# Substitutions at the interface of an antibody Fv and a Nif11 domain-containing protein

The target was a Nif11 domain-containing protein from Bacteroidota, and the sequence used may represent a single domain of it. Its binding site comprised two helical stretches and the adjoining loop residues.

Target sequence: MALGKAIRFIRQASFDKEFRKACYNVETKEELLQILDFNDAEFEDAFNMELVKCQTSEQADMIYQLKSWYHMI

Starting Fv: VH: QVQLVQSGAEVKKPGASVKVSCKAFGYTFTKSLIHWVRQAPGQGLEWVGWIRPASGKTNYAQKFQGRVTMTRDTSISTAYMELSRLRSDDTAVYYCARMELWHFILDIWGQGTMVTVSS VL: DIQMTQSPSSVSASVGDRVTIACRASESILSLLNWYQQRPGKAPQLLIYAASNLESGVPSRFSGSGSGTDFTLTINSLQPEDFATYYCQQHFDLTWTFGGGTKLEIK

Here is the predicted structure of the unmutated complex.
Amino acid sequence: MALGKAIRFIRQASFDKEFRKACYNVETKEELLQILDFNDAEFEDAFNMELVKCQTSEQADMIYQLKSWYHMI
Amino acid sequence: QVQLVQSGAEVKKPGASVKVSCKAFGYTFTKSLIHWVRQAPGQGLEWVGWIRPASGKTNYAQKFQGRVTMTRDTSISTAYMELSRLRSDDTAVYYCARMELWHFILDIWGQGTMVTVSS
Amino acid sequence: DIQMTQSPSSVSASVGDRVTIACRASESILSLLNWYQQRPGKAPQLLIYAASNLESGVPSRFSGSGSGTDFTLTINSLQPEDFATYYCQQHFDLTWTFGGGTKLEIK
Repeated sequence: MALGKAIRFIRQASFDKEFRKACYNVETKEELLQILDFNDAEFEDAFNMELVKCQTSEQADMIYQLKSWYHMI
Repeated sequence: QVQLVQSGAEVKKPGASVKVSCKAFGYTFTKSLIHWVRQAPGQGLEWVGWIRPASGKTNYAQKFQGRVTMTRDTSISTAYMELSRLRSDDTAVYYCARMELWHFILDIWGQGTMVTVSS
Repeated sequence: DIQMTQSPSSVSASVGDRVTIACRASESILSLLNWYQQRPGKAPQLLIYAASNLESGVPSRFSGSGSGTDFTLTINSLQPEDFATYYCQQHFDLTWTFGGGTKLEIK
């Protein structure tokens, strides 16, 4: 069920600079998880699905940086 | 002004441990990551790992797995790196550096701590 | 781990010369590569992020290019302060790696 939430998160964070900025300012993973409502496996599946949809190198760079950030928090 | 200030030089025997400190000034310590990078005399930069001060989460280079421990004390805005079972090839300057999250760059570096391992 | 190979390991050049430094990744890192300058006895300083973007305050004689596995740093019209060691660094994965460095010496 939460795979769809993970997909929407990655899309929104990729396209919406203000949303991405807010995500990067979160201090704890618990704050983030209260909003995101998906697990690491669902995030990884969503990441792989969105990666194959990238049309530019800038889009791919963005979602790889999002993946790095997600695993550092 | 933003800066990182490291503990002083250390001289150790093989088999000992060393703990280097890195105190942050001028920014919110818990809002960034701290990376540790070392440089042996006359050699290049070598990444050791990072710590996220907010959670204490760490990630270490495979080469240091099992010998390095990174910790922090958020009440004094200080990160630590401890390296155990020291060998002569661990002789190096050890830097801490702050990761800027927007571009994933090391934008502020400490002055470095020389660790010398000699028998 | 992703291996970063720099070439040449050292280069001698004169003030006013153009110098090109290469960095190769063992697998594609997209454009997730930084360049640092280290002057003797000093901590490294960022020059370029995301392969081609100059950090604030870096002179325009510096430029970076490349994506995937092959990257270059170019210094046009060398100045005395440019004699230093240059490192590339990838952040494509959680385990960061630096290139071996390129030492730029005055001829």

All structures were predicted, and all changes in binding were computed from them rather than measured. Numbering is sequential along each chain. Binder residues carry the prefix VH or VL, and residues without a prefix belong to the target. Each variant was built on and compared with the best design so far, called the reference, which at first was the starting Fv.

## CDR-H2, CDR-H3 and the VL loops

Changing VH Arg52 to Ser together with VL Leu32 to Ile resulted in a large predicted loss of binding. In the reference, VH Arg52 hydrogen-bonded to the Glu27 backbone and lay against Ile73, while VL Leu32 rested on Asp61 and Gln65. The variant could not be placed reliably on the target, and this pair alone did not show which substitution was responsible.

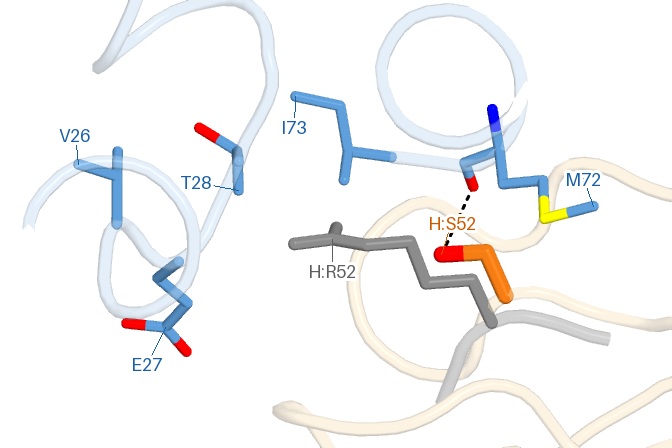
VH Arg52 to Ser near Glu27 and Ile73, with the old side chain in gray, the new one in orange and target residues in blue. In every panel, a dashed line is a polar contact in that particular model; the text goes by what most predictions agree on, which may be fewer bonds.

The complex bearing VH Met99 to Leu and VH Trp102 to Leu was predicted to be about as tight as the reference. VH Leu99 preserved the contact with Met72. The tryptophan had spanned Lys17, Lys21 and Tyr24, whereas VH Leu102 reached only Lys21. A new contact between VH Leu101 and Trp69 may have offset that loss. Neither substitution was retained.

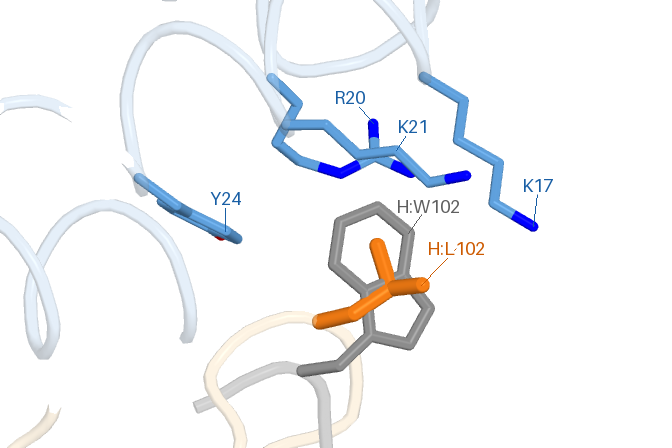
VH Trp102 to Leu beside Lys17, Lys21 and Tyr24.

The variant with VL Leu30 to Lys and VL Leu94 to Ile was expected to bind about as tightly as the reference, and was set aside. VL Lys30 stayed against Tyr64 but gave up Ala60 and Asp61, forming no salt bridge with the aspartate. VL Ile94 covered Ser68, His71 and Met72, as the similarly sized leucine had, and the VL Phe92 backbone gained a hydrogen bond to Ser68.

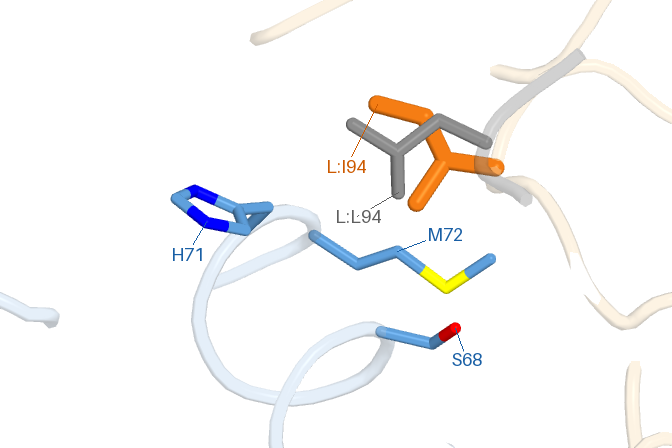
VL Leu94 to Ile beside Ser68, His71 and Met72.

When the binder took on VH Met99 to Phe and VH Trp102 to Asn, computed binding was essentially unchanged, and the reference stood. VH Phe99 still met Met72, but the small, polar VH Asn102 made no lasting contact. VH Leu101 again picked up Trp69, and VL Leu94 lost Met72. The tryptophan's broad contact thus appeared dispensable, at least alongside a substitution at VH position 99.

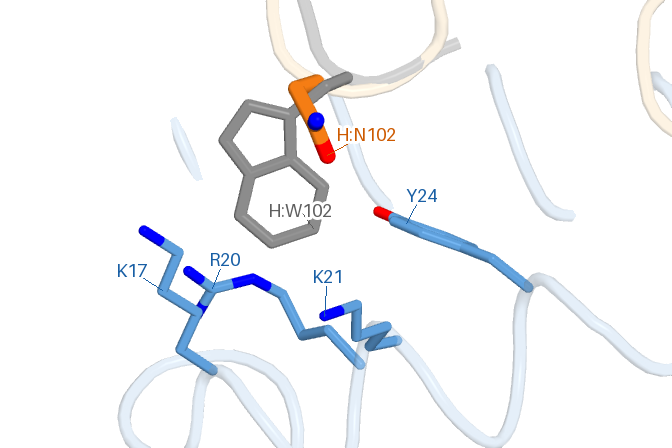
VH Trp102 to Asn beside Lys17, Lys21 and Tyr24.

With VH His103 to Ser and VH Phe104 to Leu, the modelled complex was looser than the reference, and the pair was dropped. VH position 103 only grazed Gln65 with either side chain. VH Phe104 had nestled among Gln65, Ser68, Trp69 and Met72, a patch that the leucine hardly reached. VH Trp102 also shifted from Lys17 and Lys21 to Met62 and Gln65, and VL His91 lost Gln65. Removal of the phenyl ring was the likelier cause, although it was not tested alone.

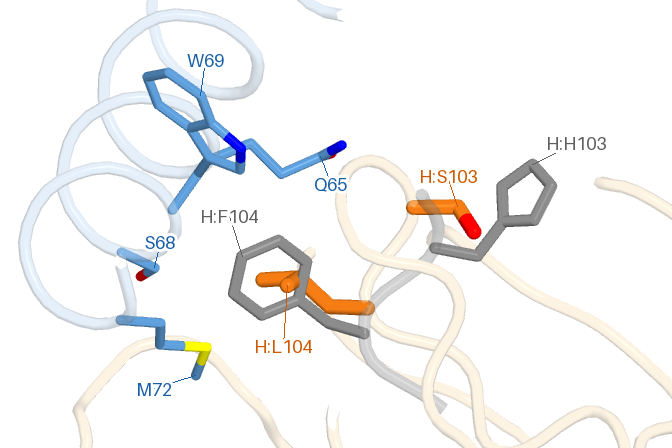
VH Phe104 to Leu and VH His103 to Ser near Gln65, Ser68, Trp69 and Met72.

## CDR-L1 and CDR-H1

Taken alone, the VL Leu32 to Ile variant was predicted to bind far less tightly than the reference, and was discarded. The leucine had lain on Asp61 and Gln65, but with isoleucine no dependable binding arrangement emerged. Isoleucine branches closer to the backbone, which may have fitted poorly against this helix. This substitution was sufficient to account for the first variant's loss, leaving the effect of VH Ser52 unknown.

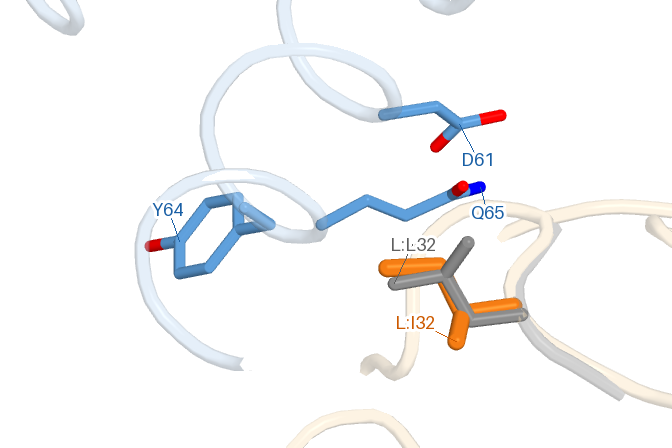
VL Leu32 to Ile beside Asp61, Tyr64 and Gln65.

Introducing VH Leu33 to Arg and VL Ser31 to Tyr led to a large loss of computed binding, and neither was kept. VH Leu33 had touched Met72, and the VL Ser31 backbone had hydrogen-bonded to Asp61. The variant's position on the target was too uncertain to assign contacts. A charge beside the nonpolar methionine, added bulk near Asp61, or both could have been responsible.

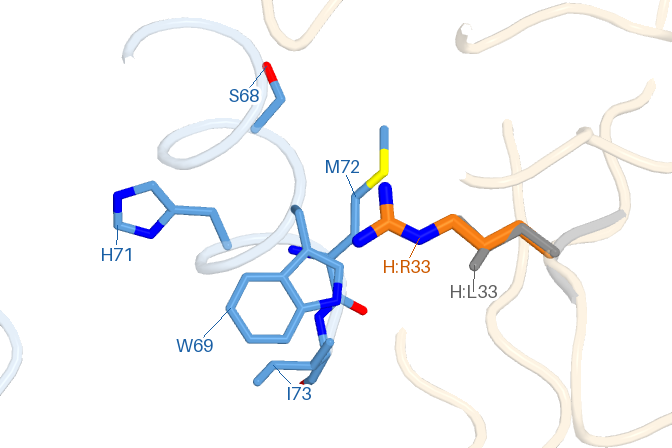
VH Leu33 to Arg, superimposed on the reference pose, near Trp69, His71 and Met72.

The complex carrying VL Leu32 to Lys was computed to be about as tight as the reference, so the leucine remained. The lysine kept the packing against Asp61 and hydrogen-bonded to its backbone and to Gln65. Gln65 also gained a hydrogen bond from the VH Trp102 backbone but lost contact with VL His91. The new bonds may only have repaid the cost of partly removing a charge from water.

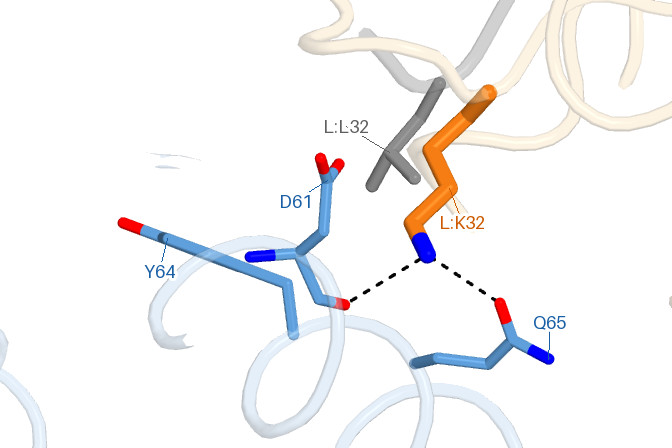
VL Leu32 to Lys beside Asp61, Tyr64 and Gln65.

On its own, the VL Leu32 to Phe variant was expected to bind less tightly than the reference, and was not adopted. The ring reached Tyr64 as well as Asp61 and Gln65. However, VL Leu30 lost Ala60, VL Ser31 lost its backbone hydrogen bond to Asp61, and VL His91 lost Gln65. The rigid ring probably disturbed its neighbours more than the flexible lysine had.

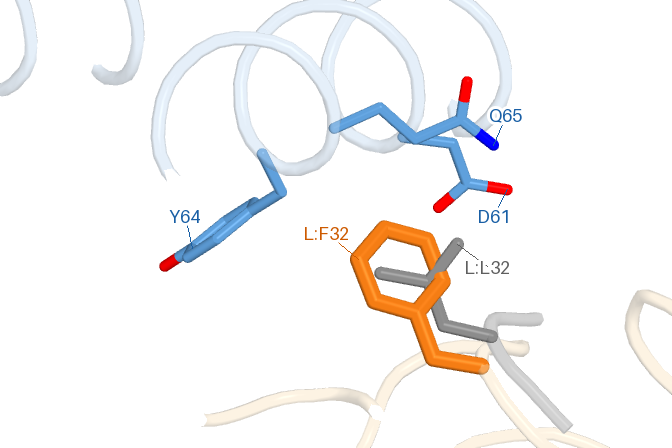
VL Leu32 to Phe beside Asp61, Tyr64 and Gln65.

## The surface around Trp69 and Met72

When the binder took on VH Leu101 to Phe, the result was a large predicted improvement in binding. The leucine had only brushed Tyr24, whereas the phenylalanine settled against Tyr24, Trp69, Met72 and Ile73. VL Trp96 also came into contact with Met72. The larger, flat ring appeared to fill a hydrophobic patch spanning both helical stretches. This variant became the reference.

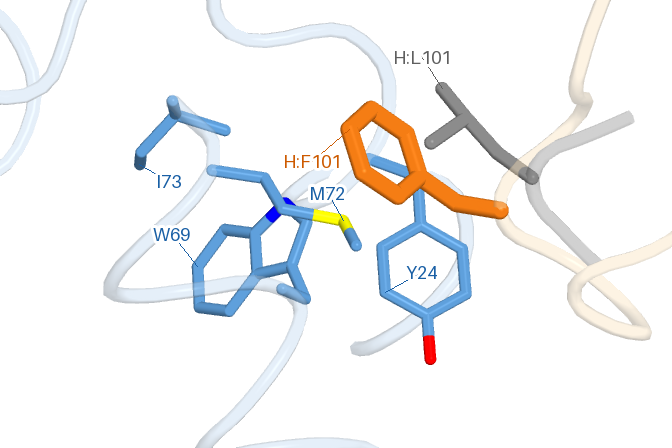
VH Leu101 to Phe among Tyr24, Trp69, Met72 and Ile73.

The complex bearing VH Trp50 to Phe and VL Leu30 to Met was predicted to be looser than this new reference, and both substitutions were dropped. VH Phe50 still contacted Met72, and VL Met30 still covered Ala60, Asp61 and Tyr64. VL Leu94 lost Ser68, but the contacts otherwise offered little explanation and implicated neither substitution in particular.

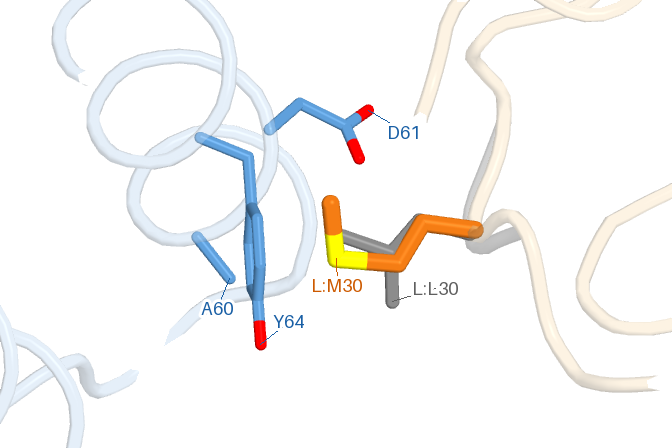
VL Leu30 to Met beside Ala60, Asp61 and Tyr64.

The variant combining VH Arg52 to Asn and VH Phe104 to Thr was modelled as binding about as tightly as the reference, and was not carried forward. VH Asn52 hydrogen-bonded to the Met72 backbone, replacing the arginine's contacts with Ile73 and the backbone of Val26 and Glu27. VH Thr104 exchanged the ring's broad packing for a hydrogen bond to Gln65, and VH Phe101 lost Ile73. The new polar contacts, or the presence of VH Phe101, may explain why VH Phe104 could be spared here.

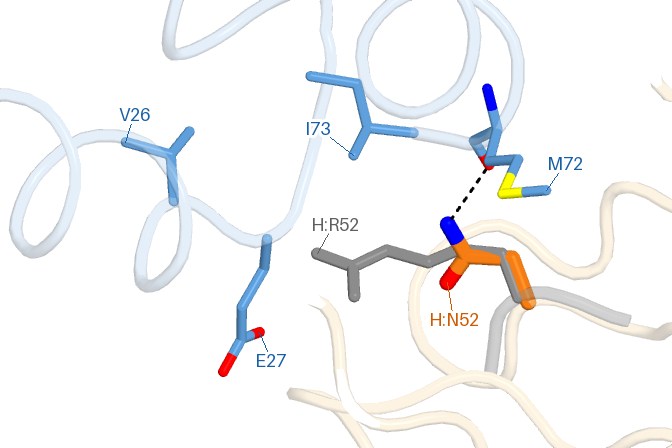
VH Arg52 to Asn near Val26, Glu27, Met72 and Ile73.

## The patches at Tyr24 and Tyr64

Changing VH Phe101 to Leu along with VH Trp102 to Leu produced a large loss of predicted binding, and the reference was kept. VH Leu101 held Tyr24 but not Trp69, Met72 or Ile73, while VH Leu102 held Lys17 and Lys21 but not Tyr24. Because VH Leu102 had been tolerated earlier, the missing phenyl ring was the more probable cause.

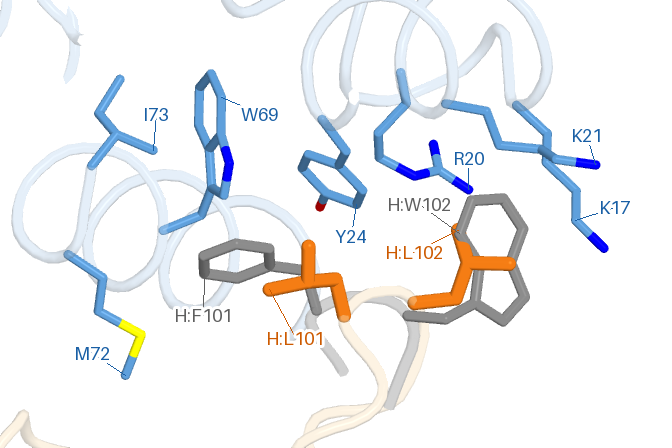
VH Trp102 to Leu and VH Phe101 to Leu near Lys17, Lys21, Tyr24 and Trp69.

With VH Phe101 to Arg and VL Leu32 to Ile, the computed complex was far looser than the reference, and the pair was discarded. VH Arg101 left the hydrophobic patch to hydrogen-bond with Asn25, and VL Ile32 only skimmed Asp61 and Tyr64. Nearby contacts rearranged, including a new salt bridge between VH Lys31 and Glu27, without making up the loss. Since VL Ile32 had been damaging alone, the arginine's share could not be determined.

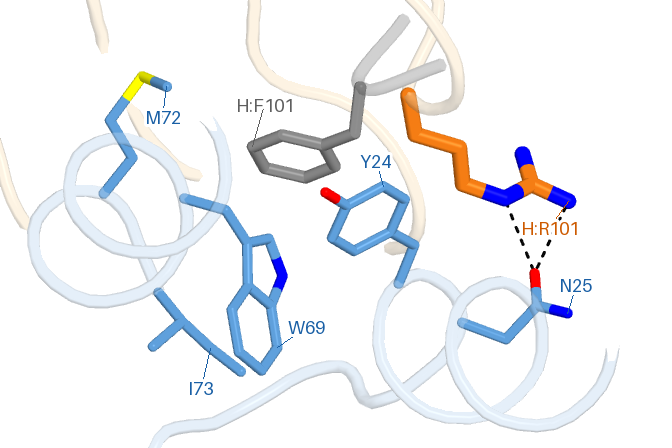
VH Phe101 to Arg near Tyr24, Asn25, Trp69 and Met72.

The variant with VH Phe101 to Leu and VL Leu30 to Val was expected to bind far less tightly than the reference, and was not retained. VH Leu101 again reached only Tyr24, and VL Trp96 lost Met72. The shorter VL Val30 kept Tyr64 but not Ala60 or Asp61. VL Lys30 had shed the same contacts at no evident cost, which pointed to the VH substitution.

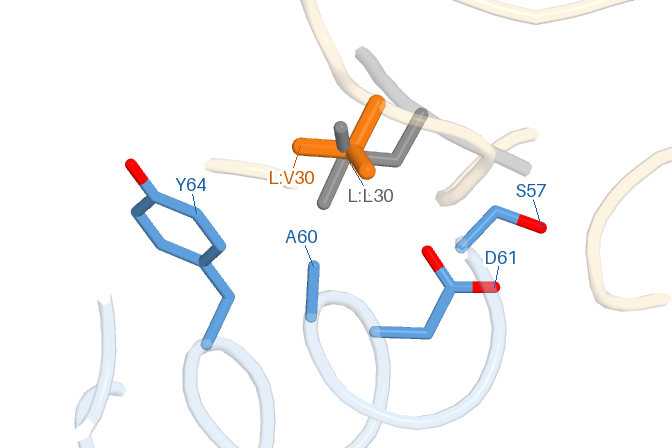
VL Leu30 to Val beside Ala60, Asp61 and Tyr64.

Changing VL Phe92 to Met left predicted binding about the same, so the phenylalanine stayed. Both side chains lay against Tyr64, suggesting that nonpolar contact sufficed there without an aromatic ring.

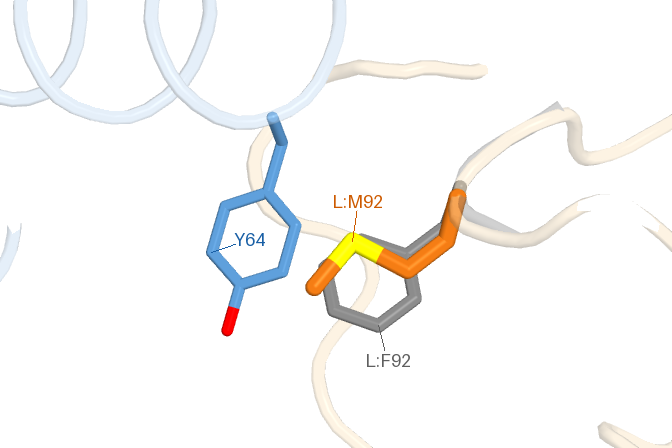
VL Phe92 to Met beside Tyr64.

The complex bearing VH Phe101 to Leu and VL Phe92 to Met was modelled as far looser than the reference, which remained in place. VL Met92 maintained the Tyr64 contact, but VH Leu101 made only glancing contact with Tyr24 and Trp69. As the VL substitution had been neutral alone, the loss was most plausibly due to removing VH Phe101.

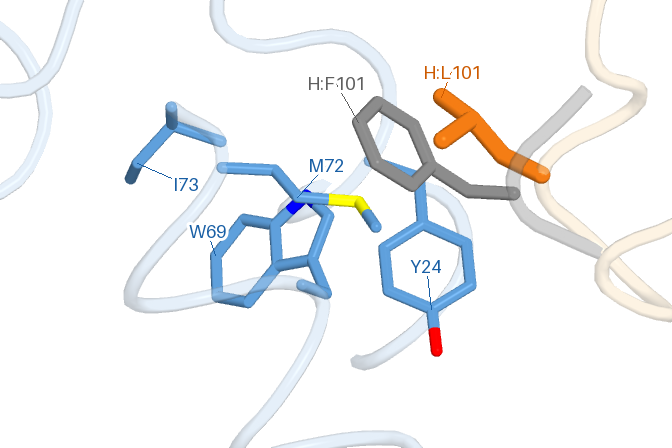
VH Phe101 to Leu among Tyr24, Trp69, Met72 and Ile73.

## CDR-H2 and the loop at Glu27

The variant combining VH Arg52 to Tyr and VH Ala54 to Gly was predicted to bind more tightly than the reference, and both substitutions were kept. VH Tyr52 preserved the hydrogen bonds to the Val26 and Glu27 backbone and the contact with Ile73, and also leaned on Glu27. VH Ala54 had rested on Glu27, whereas the glycine only grazed it and Thr28. VH Thr30 now met Glu27, and VH Lys31 touched and hydrogen-bonded to Asn25, although VL Trp96 lost Met72. The ring and the smaller neighbour may together have let CDR-H1 settle closer, but their effects were not separated.

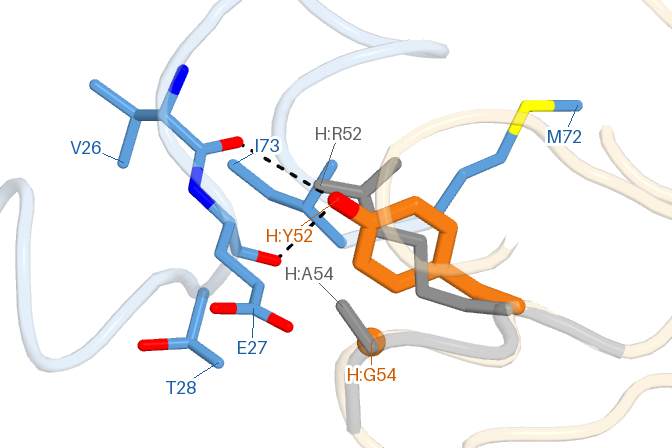
VH Arg52 to Tyr and VH Ala54 to Gly near Val26, Glu27, Thr28 and Ile73.

## The interface as a whole

The best design carried VH Arg52 to Tyr, VH Ala54 to Gly and VH Leu101 to Phe, with VL unchanged. It was predicted to bind far more tightly than the starting Fv, and its interface was modelled with confidence.

Final Fv: VH: QVQLVQSGAEVKKPGASVKVSCKAFGYTFTKSLIHWVRQAPGQGLEWVGWIYPGSGKTNYAQKFQGRVTMTRDTSISTAYMELSRLRSDDTAVYYCARMEFWHFILDIWGQGTMVTVSS VL: DIQMTQSPSSVSASVGDRVTIACRASESILSLLNWYQQRPGKAPQLLIYAASNLESGVPSRFSGSGSGTDFTLTINSLQPEDFATYYCQQHFDLTWTFGGGTKLEIK

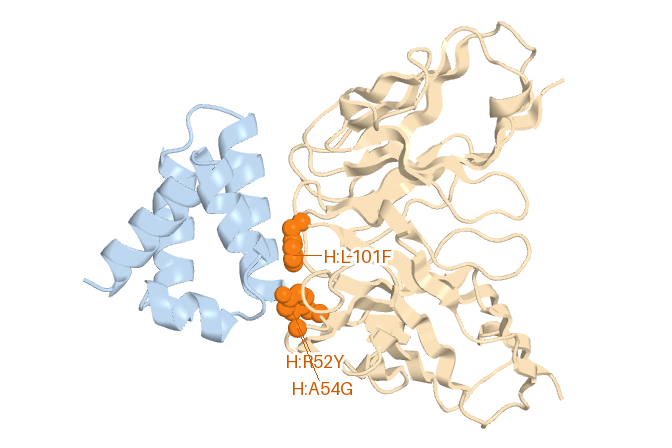
The final complex, with the target in pale blue, the binder in pale orange and the side chains that differ from the start as orange spheres.

Above all, the predictions favored an aromatic ring on the hydrophobic patch formed by Tyr24, Trp69 and Ile73, supplied here by VH Phe101. Beside it, Met72 was enclosed by the nonpolar VH Leu33, VH Trp50, VH Met99, VH Phe104 and VL Leu94. At the Val26 and Glu27 loop, they favored VH Tyr52 paired with VH Gly54, combining packing with hydrogen bonds to the target backbone. Against Asp61 and Gln65, VL position 32 was best served by leucine or the flexible lysine.

The predictions were more permissive at VL position 92 and, in paired substitutions, at VH positions 99 and 102 and VL position 94. VH position 104 appeared to need either a ring that packed broadly or, in the one setting tried, a threonine that hydrogen-bonded to Gln65.

The clearest choices to avoid were leucine at VH position 101 and isoleucine or phenylalanine at VL position 32. Arginine near the hydrophobic centre, at VH position 33 or 101, also accompanied predicted losses, as did VH Leu104 and the pairing of VH Phe50 with VL Met30, although none of these substitutions was examined alone.